Substitutions in a minibinder against a Flavobacteriaceae orphan protein

The target was an orphan protein from Flavobacteriaceae, or possibly one domain of it.

Target sequence: MKKYISLLSLIAIFFVGMQQTQAQNARATASDVPEVKAKQQTYELHQLVTLSGEQQSATFKVFVDQNQNLNGLAGNDDIASVQEAKMFLQEKTLAKLKEILTEKQMQAYLKDLEASKK

Starting binder sequence: SPLFPWSPRQQRKFERWLRRQPPHFRRLIEQLANSSSPQHHNIARTLITAFFMMDEGFSPDDD

Structure prediction before any mutation:
């Protein structure tokens, strides 16, 4: 159950980005707004690794960019191509976070991601 | 129509950048860009914007 819930969280991030523009009225929800989602993502990372003020600001920008790019994939019917693009965008986000976080913070984050897969 | 209204210099800069990318990523962009599907073009634009224009500091107006 715990492993399944953690996997669903990662998958849900992908699927939320994939389905936004397929909404009936193309209506944005609060979770579809890049800055709102990025605030939650930044808060969660801060709780995990304790970000400095400068790290919070830089991390927030990284998550805004990620969420904007994921919104660019929304409403696309080619699920396989969208999933491939999302994998590359995810790798980009991790690389940017590595530039912001200390080595200790990054390892704690990667360990938490790995534990969440289980 | 082209994915971006780039000058020939900007187009050459993009093509050099694309040749340096991992083969799987390059092939994905090429397949999407050469498709007749506007939805595929939107994916290609998203990837090129994220990885070439924003990461390389490329300006569309830079000649």
């Amino acid at each position: 159950m715990k492993k399944y819930i953690s996997l669903l969280s990662l998958i849900a991030i992908f699927f939320v980005g994939m389905q936004q523009t397929q909404a009936q009225n193309a209506r944005a929800t609060a979770s579809d707004v890049p800055e709102v989602k990025a605030k939650q993502q930044t808060y969660e990372l801060h709780q995990l690794v304790t970000l400095s003020g400068e790290q919070q600001s830089a991390t927030f920008k990284v998550f805004v960019d990620q969420n904007q790019n994921l919104n660019g994939l929304a409403g696309n019917d080619d699920i396989a191509s969208v999933q491939e693009a999302k994998m590359f965008l995810q790798e980009k986000t991790l690389a940017k976070l590595k530039e912001i976080l200390t080595e200790k913070q990054m390892q704690a984050y990667l360990k938490d991601l790995e534990a969440s897969k289980k | 129509s082209p994915l971006f209204p780039w000058s020939p210099r900007q187009q050459r800069k993009f093509e050099r950048w694309l040749r340096r990318q991992p083969p799987h990523f390059r092939r994905l962009i090429e397949q999407l860009a050469n498709s007749s599907s506007p939805q595929h073009h939107n994916i290609a634009r998203t990837l090129i914007t994220a990885f070439f224009m924003m990461d390389e500091g490329f300006s569309p107006d830079d000649d």

All structures and effects on binding described here come from computation, not from measurement.

The first round changed Phe25 to Ile in the binder's second helix, where the phenyl ring had rested against the target's Phe88. Predicted affinity fell sharply, and the starting design remained the running best. The variant could not be placed reliably on the target. A short, β-branched side chain probably could not replace the broad contact between two aromatic rings.

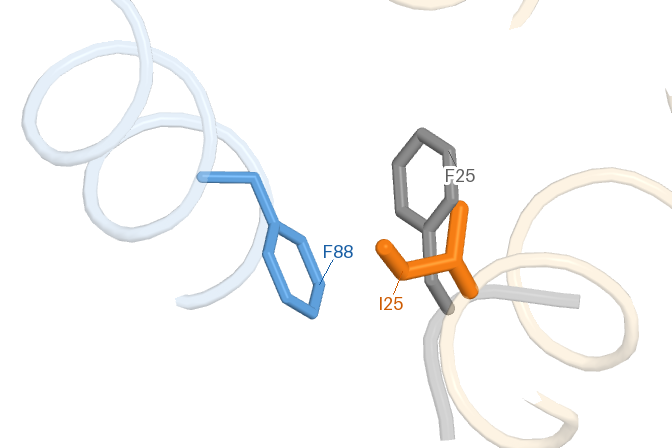
Phe25 to Ile beside the target's Phe88, with the old side chain in gray, the new one in orange and the target residue in blue. These views use one predicted model apiece and draw its polar contacts as dashes; a bond that most other predictions lack is treated as absent in the text.

Round two changed the neighboring His24 to Leu. The histidine had lain against the target's Glu84 and hydrogen-bonded to it. The substitution was predicted to be tolerated, with no real gain, and was not kept. The leucine only grazed the target's Phe88, which suggests that the lost hydrogen bond had been worth little.

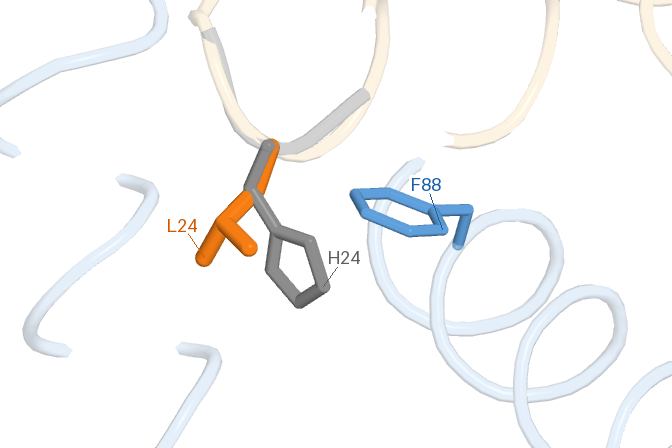
His24 to Leu near the target's Phe88, with the old binder overlaid on the new pose.

In the binder's third helix, round three changed Phe51 to Tyr. The original ring had nestled among the target's Phe88, Leu89 and Lys92. This variant was inferior to the running best by the score. No dependable pose emerged, but tyrosine adds only a hydroxyl, and that polar group may have been hard to accommodate in largely nonpolar surroundings.

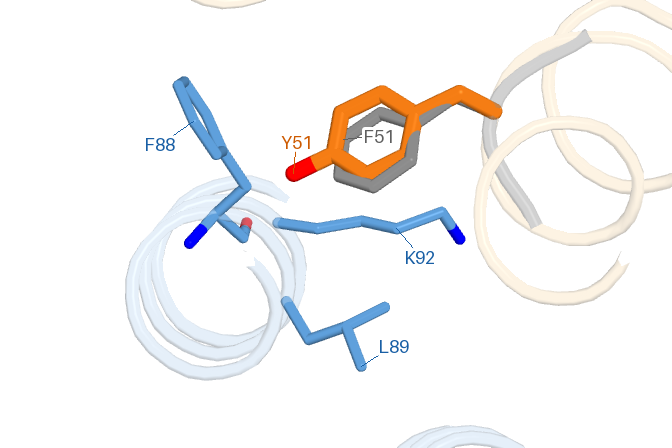
Phe51 to Tyr, overlaid on the earlier pose, with the target's Phe88, Leu89 and Lys92.

Round four combined Phe25 to Tyr with Leu47 to Met. Phe25 had contacted the target's Phe88, while Leu47, in the third helix, had touched the target's Ala85 and Leu89. The pair was expected to reduce affinity greatly and was dropped. With no trustworthy model of the complex and two changes at once, the loss could not be assigned to either.

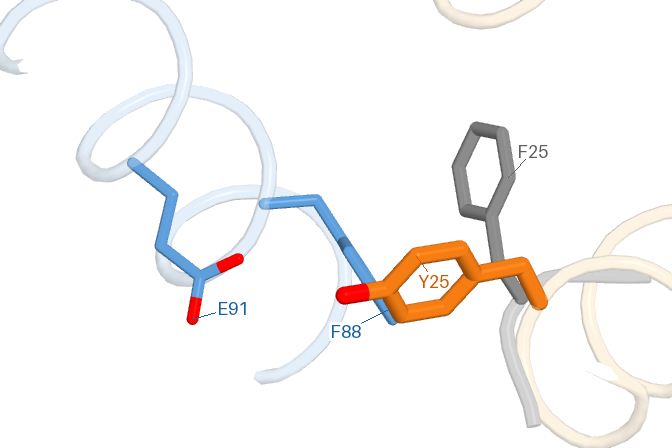
Phe25 to Tyr, overlaid on the earlier pose, with the target's Phe88 and Glu91.

Round five paired Leu28 to Met in the second helix with Ala50 to Leu in the third. Leu28 had leaned on the target's Glu84 and Phe88, and Ala50 had touched the target's Lys92 and hydrogen-bonded to it through its own backbone. The combination was predicted to be severely damaging. Its binding mode was uncertain. Crowding at position 50 or a poorer fit at 28 could have been responsible.

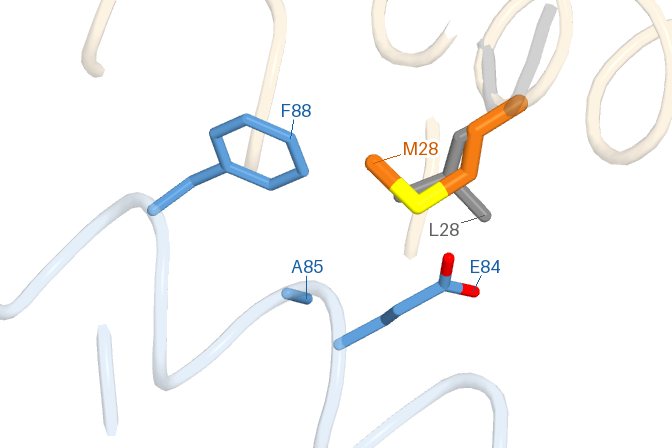
Leu28 to Met, overlaid on the earlier pose, with the target's Glu84, Ala85 and Phe88.

Round six changed His24 to Glu, again replacing the side chain that had hydrogen-bonded to the target's Glu84. Predicted affinity rose, and this variant became the running best. Like the leucine before it, Glu24 merely brushed the target's Phe88, so the contacts did not explain the gain.

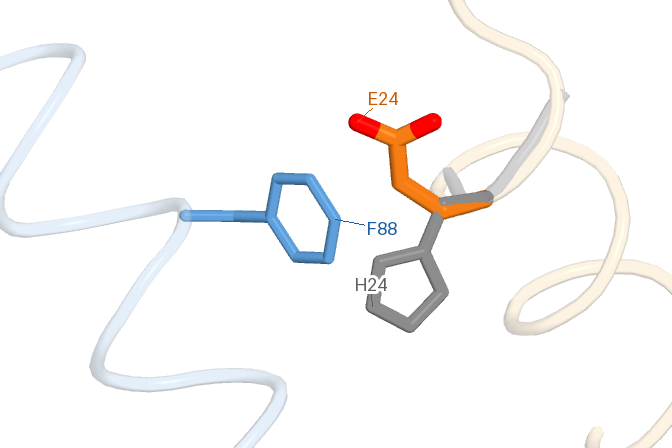
His24 to Glu near the target's Phe88, with the old binder overlaid on the new pose.

With Glu24 in place, round seven changed Gln31 to Arg, at a second-helix position that had made no consistent contact with the target. The substitution was expected to enhance affinity and was carried forward. Arg31 formed a salt bridge with the target's Glu84 and a hydrogen bond to its Ser81, and the binder shifted on the surface. Arginine's reach and positive charge probably let it engage a carboxylate that glutamine had left alone.

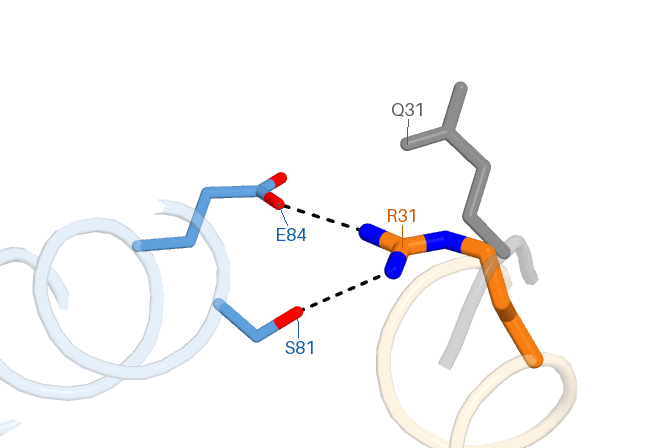
Gln31 to Arg with the target's Ser81 and Glu84.

Round eight introduced Leu28 to His and Leu47 to Phe. On the target, the first leucine had covered Glu84 and Phe88, and the second Ala85 and Leu89. By the score, the result was far inferior to the running best. It had no convincing pose. Histidine brought polarity to a nonpolar contact and phenylalanine brought rigid bulk, and either might have disrupted the packing.

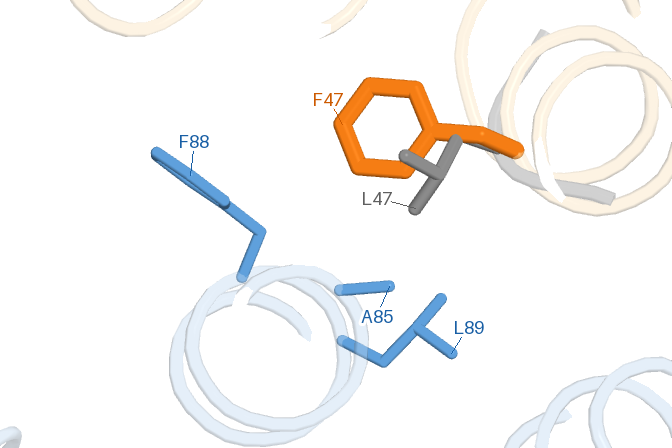
Leu47 to Phe, overlaid on the earlier pose, with the target's Ala85, Phe88 and Leu89.

Phe25 to Gln and His40 to Tyr came together in round nine. Phe25 had met the target's Phe88, and His40, early in the third helix, had touched and hydrogen-bonded to Asp78 in a target loop. Predicted affinity fell steeply, and the binder could not be positioned with any certainty. Losing the ring at 25 would fit the first round's result, although the change at 40 may also have contributed.

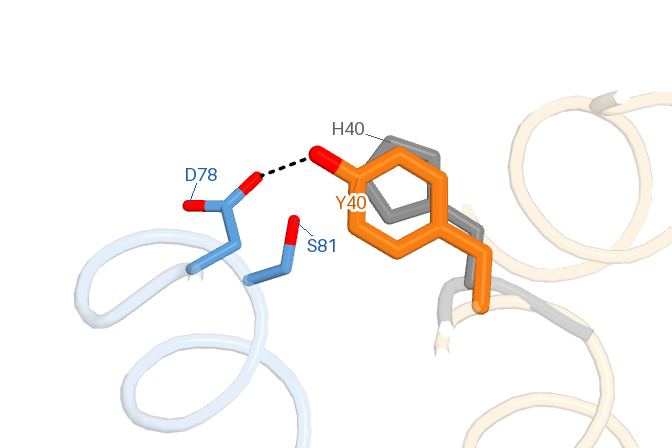
His40 to Tyr with the target's Asp78 and Ser81.

Round ten changed Phe25 to Trp alone, offering the target's Phe88 a different aromatic partner. This was expected to hurt badly. The tryptophan still lay against Phe88, so the contacts gave no clear reason. Aromatic character was apparently not enough, and the position seemed to favor the particular size and shape of a phenyl ring.

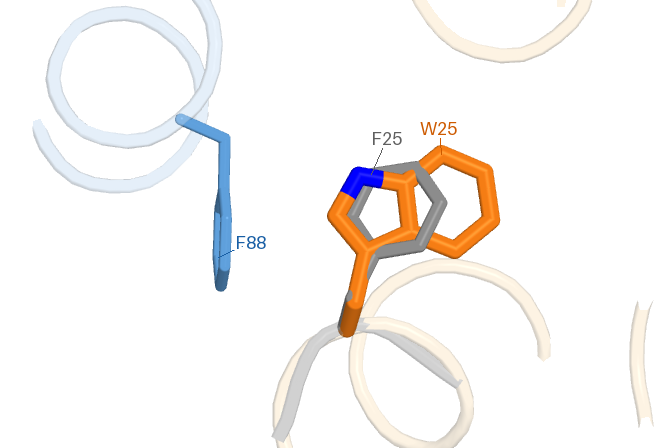
Phe25 to Trp beside the target's Phe88, with the old binder overlaid on the new pose.

Round eleven combined Phe25 to Tyr, opposite the target's Phe88, with Gln39 to Tyr in the third helix. Gln39 had sat against the target's Asn76, hydrogen-bonding to it through its own backbone, and had also bonded to the backbone of the target's Asp77. The pair was predicted to be highly damaging and gave no reliable pose. Both variants carrying Tyr25 had now fared very poorly, which cast suspicion on it, though neither isolated its effect.

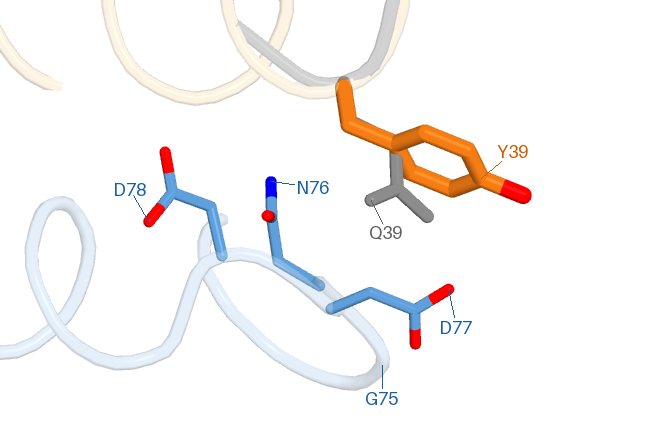
Gln39 to Tyr, overlaid on the earlier pose, with the target's Gly75, Asn76, Asp77 and Asp78.

In round twelve, Phe51 to Ala replaced the ring that had contacted the target's Phe88, Leu89 and Lys92. Predicted affinity fell. Alanine reached only Lys92, and the binder moved. Its Gln21 gained a hydrogen bond to the target's Lys92, its Asn42 bonded to the backbone of the target's Gly72, and its Ile43 met the target's Val82. Meanwhile, Gln39 lost its backbone bond to the target's Asn76, and the binder's Asp55 lost its salt bridge to the target's Lys96. The new contacts apparently did not make up for these losses and the missing ring.

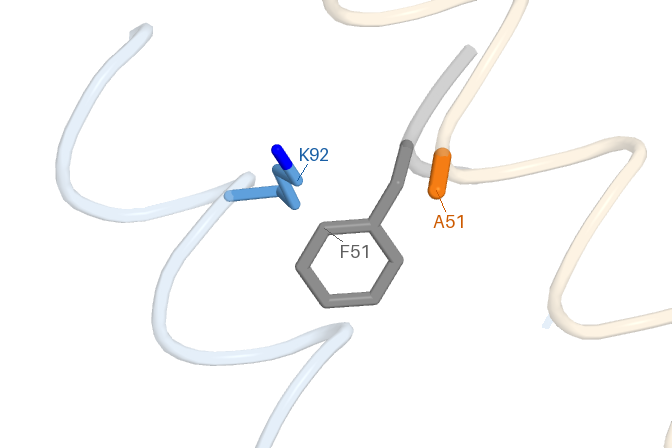
Phe51 to Ala near the target's Lys92, with the old binder overlaid on the new pose.

Round thirteen changed Leu47 to Val, at the contact with the target's Ala85 and Leu89. The variant was inferior by the score. The pose shifted, and valine made only a glancing contact with Ala85. Being a carbon shorter, it probably could not span the gap to the target helix, and its β-branching is also less suited to a helical backbone.

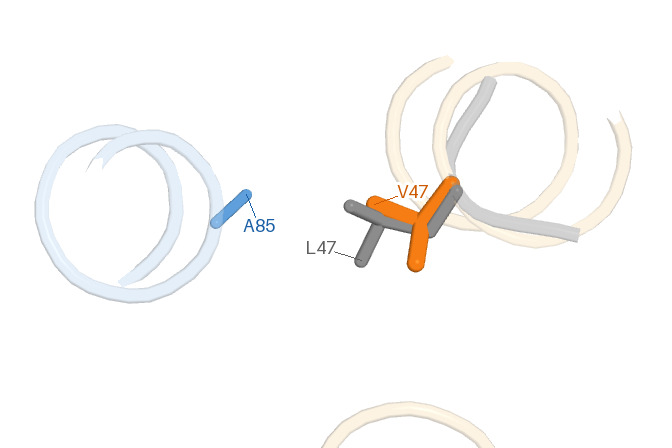
Leu47 to Val near the target's Ala85, with the old binder overlaid on the new pose.

Round fourteen made Leu47 to Phe on its own, facing the same target residues, Ala85 and Leu89. It was expected to reduce affinity drastically. No credible pose was found, perhaps because a rigid ring did not fit the space that leucine had filled. This substitution could therefore have been enough to cause the loss in round eight, leaving the effect of the binder's His28 unknown.

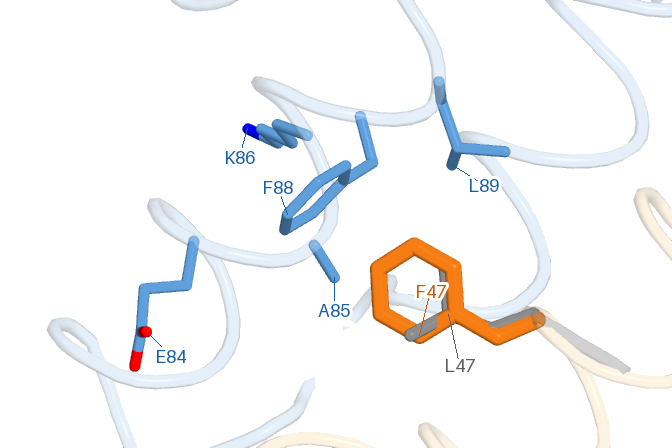
Leu47 to Phe, overlaid on the earlier pose, with the target's Glu84, Ala85, Lys86, Phe88 and Leu89.

Round fifteen joined Leu47 to Met with Met54 to Lys. Leu47 had touched the target's Ala85 and Leu89, whereas Met54, two turns farther along the helix, had no persistent partner on the target. The pair was predicted to be advantageous, and both joined Glu24 and Arg31 in the running best. Met47 kept leucine's contacts and added the target's Phe88, while Lys54 made a salt bridge with the target's Asp65 and a hydrogen bond to its Asn69. A flexible nonpolar chain and a new charge pair were both plausible gains, but their shares could not be separated. Since Met47 was acceptable here, Tyr25 became the likelier cause of the loss in round four.

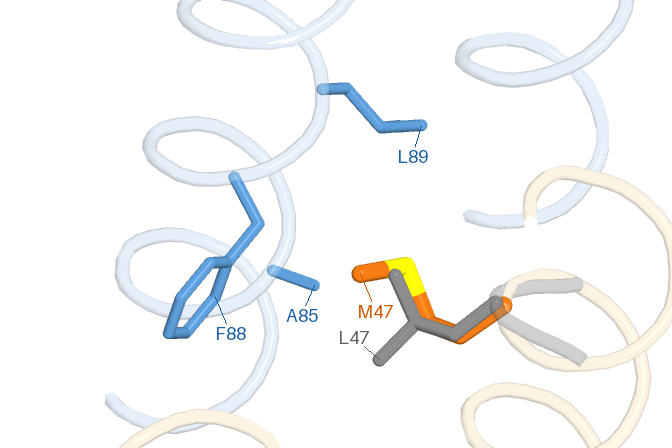
Leu47 to Met with the target's Ala85, Phe88 and Leu89.

Round sixteen changed Ile43 to Tyr in the third helix, where isoleucine had fitted against the target's Leu73, Asn76 and Ser81. Predicted affinity fell a long way. Tyrosine touched the target's Leu73 and Val82, and nearby contacts rearranged. The binder's His40 left the target's Asp78 to hydrogen-bond with Asp77 next to it, Gln39 traded its backbone bond to the target's Asn76 for a bond to the backbone of the target's Ala74, and Leu28 picked up the target's Ala85. The large ring probably disturbed the binder's fit along the target loop.

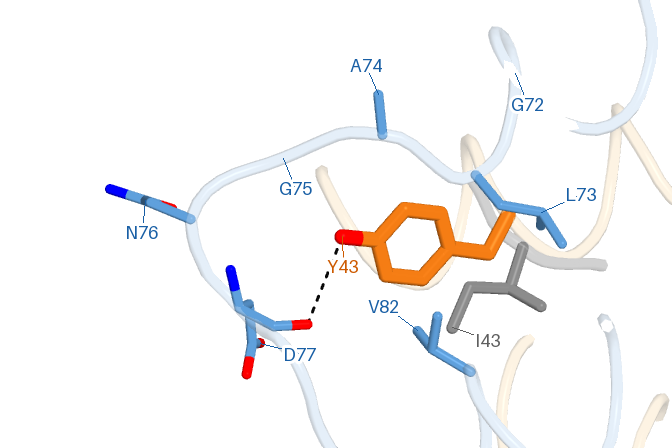
Ile43 to Tyr with the target's Gly72, Leu73, Ala74, Gly75, Asn76, Asp77 and Val82.

One helical turn away, round seventeen changed Thr46 to Ile. Threonine had contacted the target's Asn69, Gly72 and Leu73 and hydrogen-bonded to the Gly72 backbone. Predicted affinity was essentially unchanged, and the running best kept threonine. Isoleucine touched the same residues without that hydrogen bond. Elsewhere, the binder's Asn42 gained a hydrogen bond to the target's Asn76, and Lys54 lost its bond to Asn69. A β-branched shape may have mattered more here than the hydroxyl.

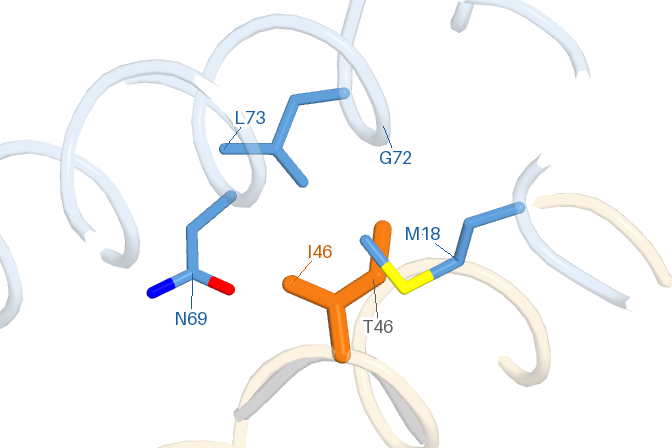
Thr46 to Ile with the target's Met18, Asn69, Gly72 and Leu73, and the old binder overlaid on the new pose.

Round eighteen changed Ile43 to Val, at the contact with the target's Leu73, Asn76 and Ser81. The substitution was expected to hurt and was not kept. Valine held Leu73 and Asn76 but no longer reached Ser81. Although the binder's Leu28 gained the target's Ala85, Arg31 and Lys54 lost their hydrogen bonds to the target's Ser81 and Asn69, respectively, and Met47 parted from the target's Phe88. With both a smaller and a larger residue disfavored, isoleucine seemed to set the spacing for its neighbors.

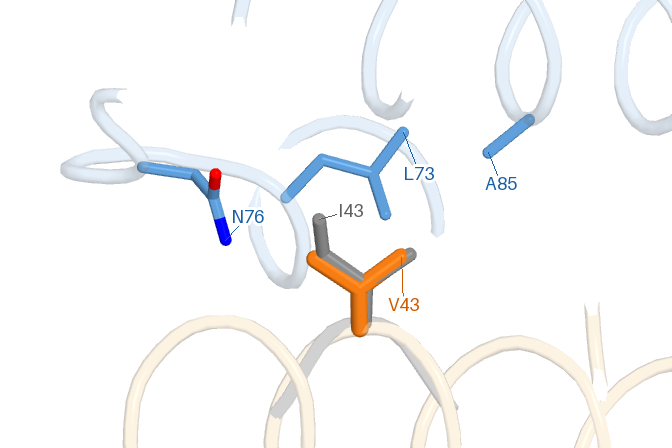
Ile43 to Val with the target's Leu73, Asn76 and Ala85, and the old binder overlaid on the new pose.

The best design overall came from round fifteen and carried His24 to Glu, Gln31 to Arg, Leu47 to Met and Met54 to Lys. It was far superior to the start by the score, and its interface was predicted with confidence.

Final binder sequence: SPLFPWSPRQQRKFERWLRRQPPEFRRLIERLANSSSPQHHNIARTMITAFFMKDEGFSPDDD

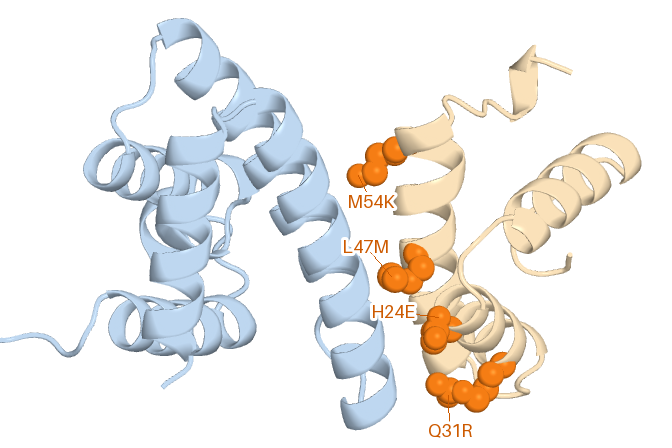
The final complex, with the target in pale blue, the binder in pale orange and the side chains that differ from the start as orange spheres.

The predictions favored a binder that covered the target's Ala85, Phe88 and Leu89 with closely fitted nonpolar side chains. That meant phenylalanine at binder positions 25 and 51, and leucine or methionine at 47, with Leu28 alongside. Toward the target's Leu73 and the following loop, they favored isoleucine at 43 and accepted threonine or isoleucine at 46. The binder's Gln39 and His40 supplied hydrogen bonds to that loop, though they, like Leu28 and Ala50, were changed only in double substitutions, so their individual requirements remained uncertain.

Around this core, the predictions favored complementary charges: Arg31 against the target's Glu84, Lys54 (introduced with Met47) against its Asp65, and the unchanged Asp55 against its Lys92 and Lys96. Glutamate was preferred at binder position 24 for no evident structural reason. The substitutions to avoid were mainly those that altered the core's size or polarity, namely Ile or Trp at 25, Val or Tyr at 43, Val or Phe at 47, Ala or Tyr at 51, and probably Tyr or Gln at 25.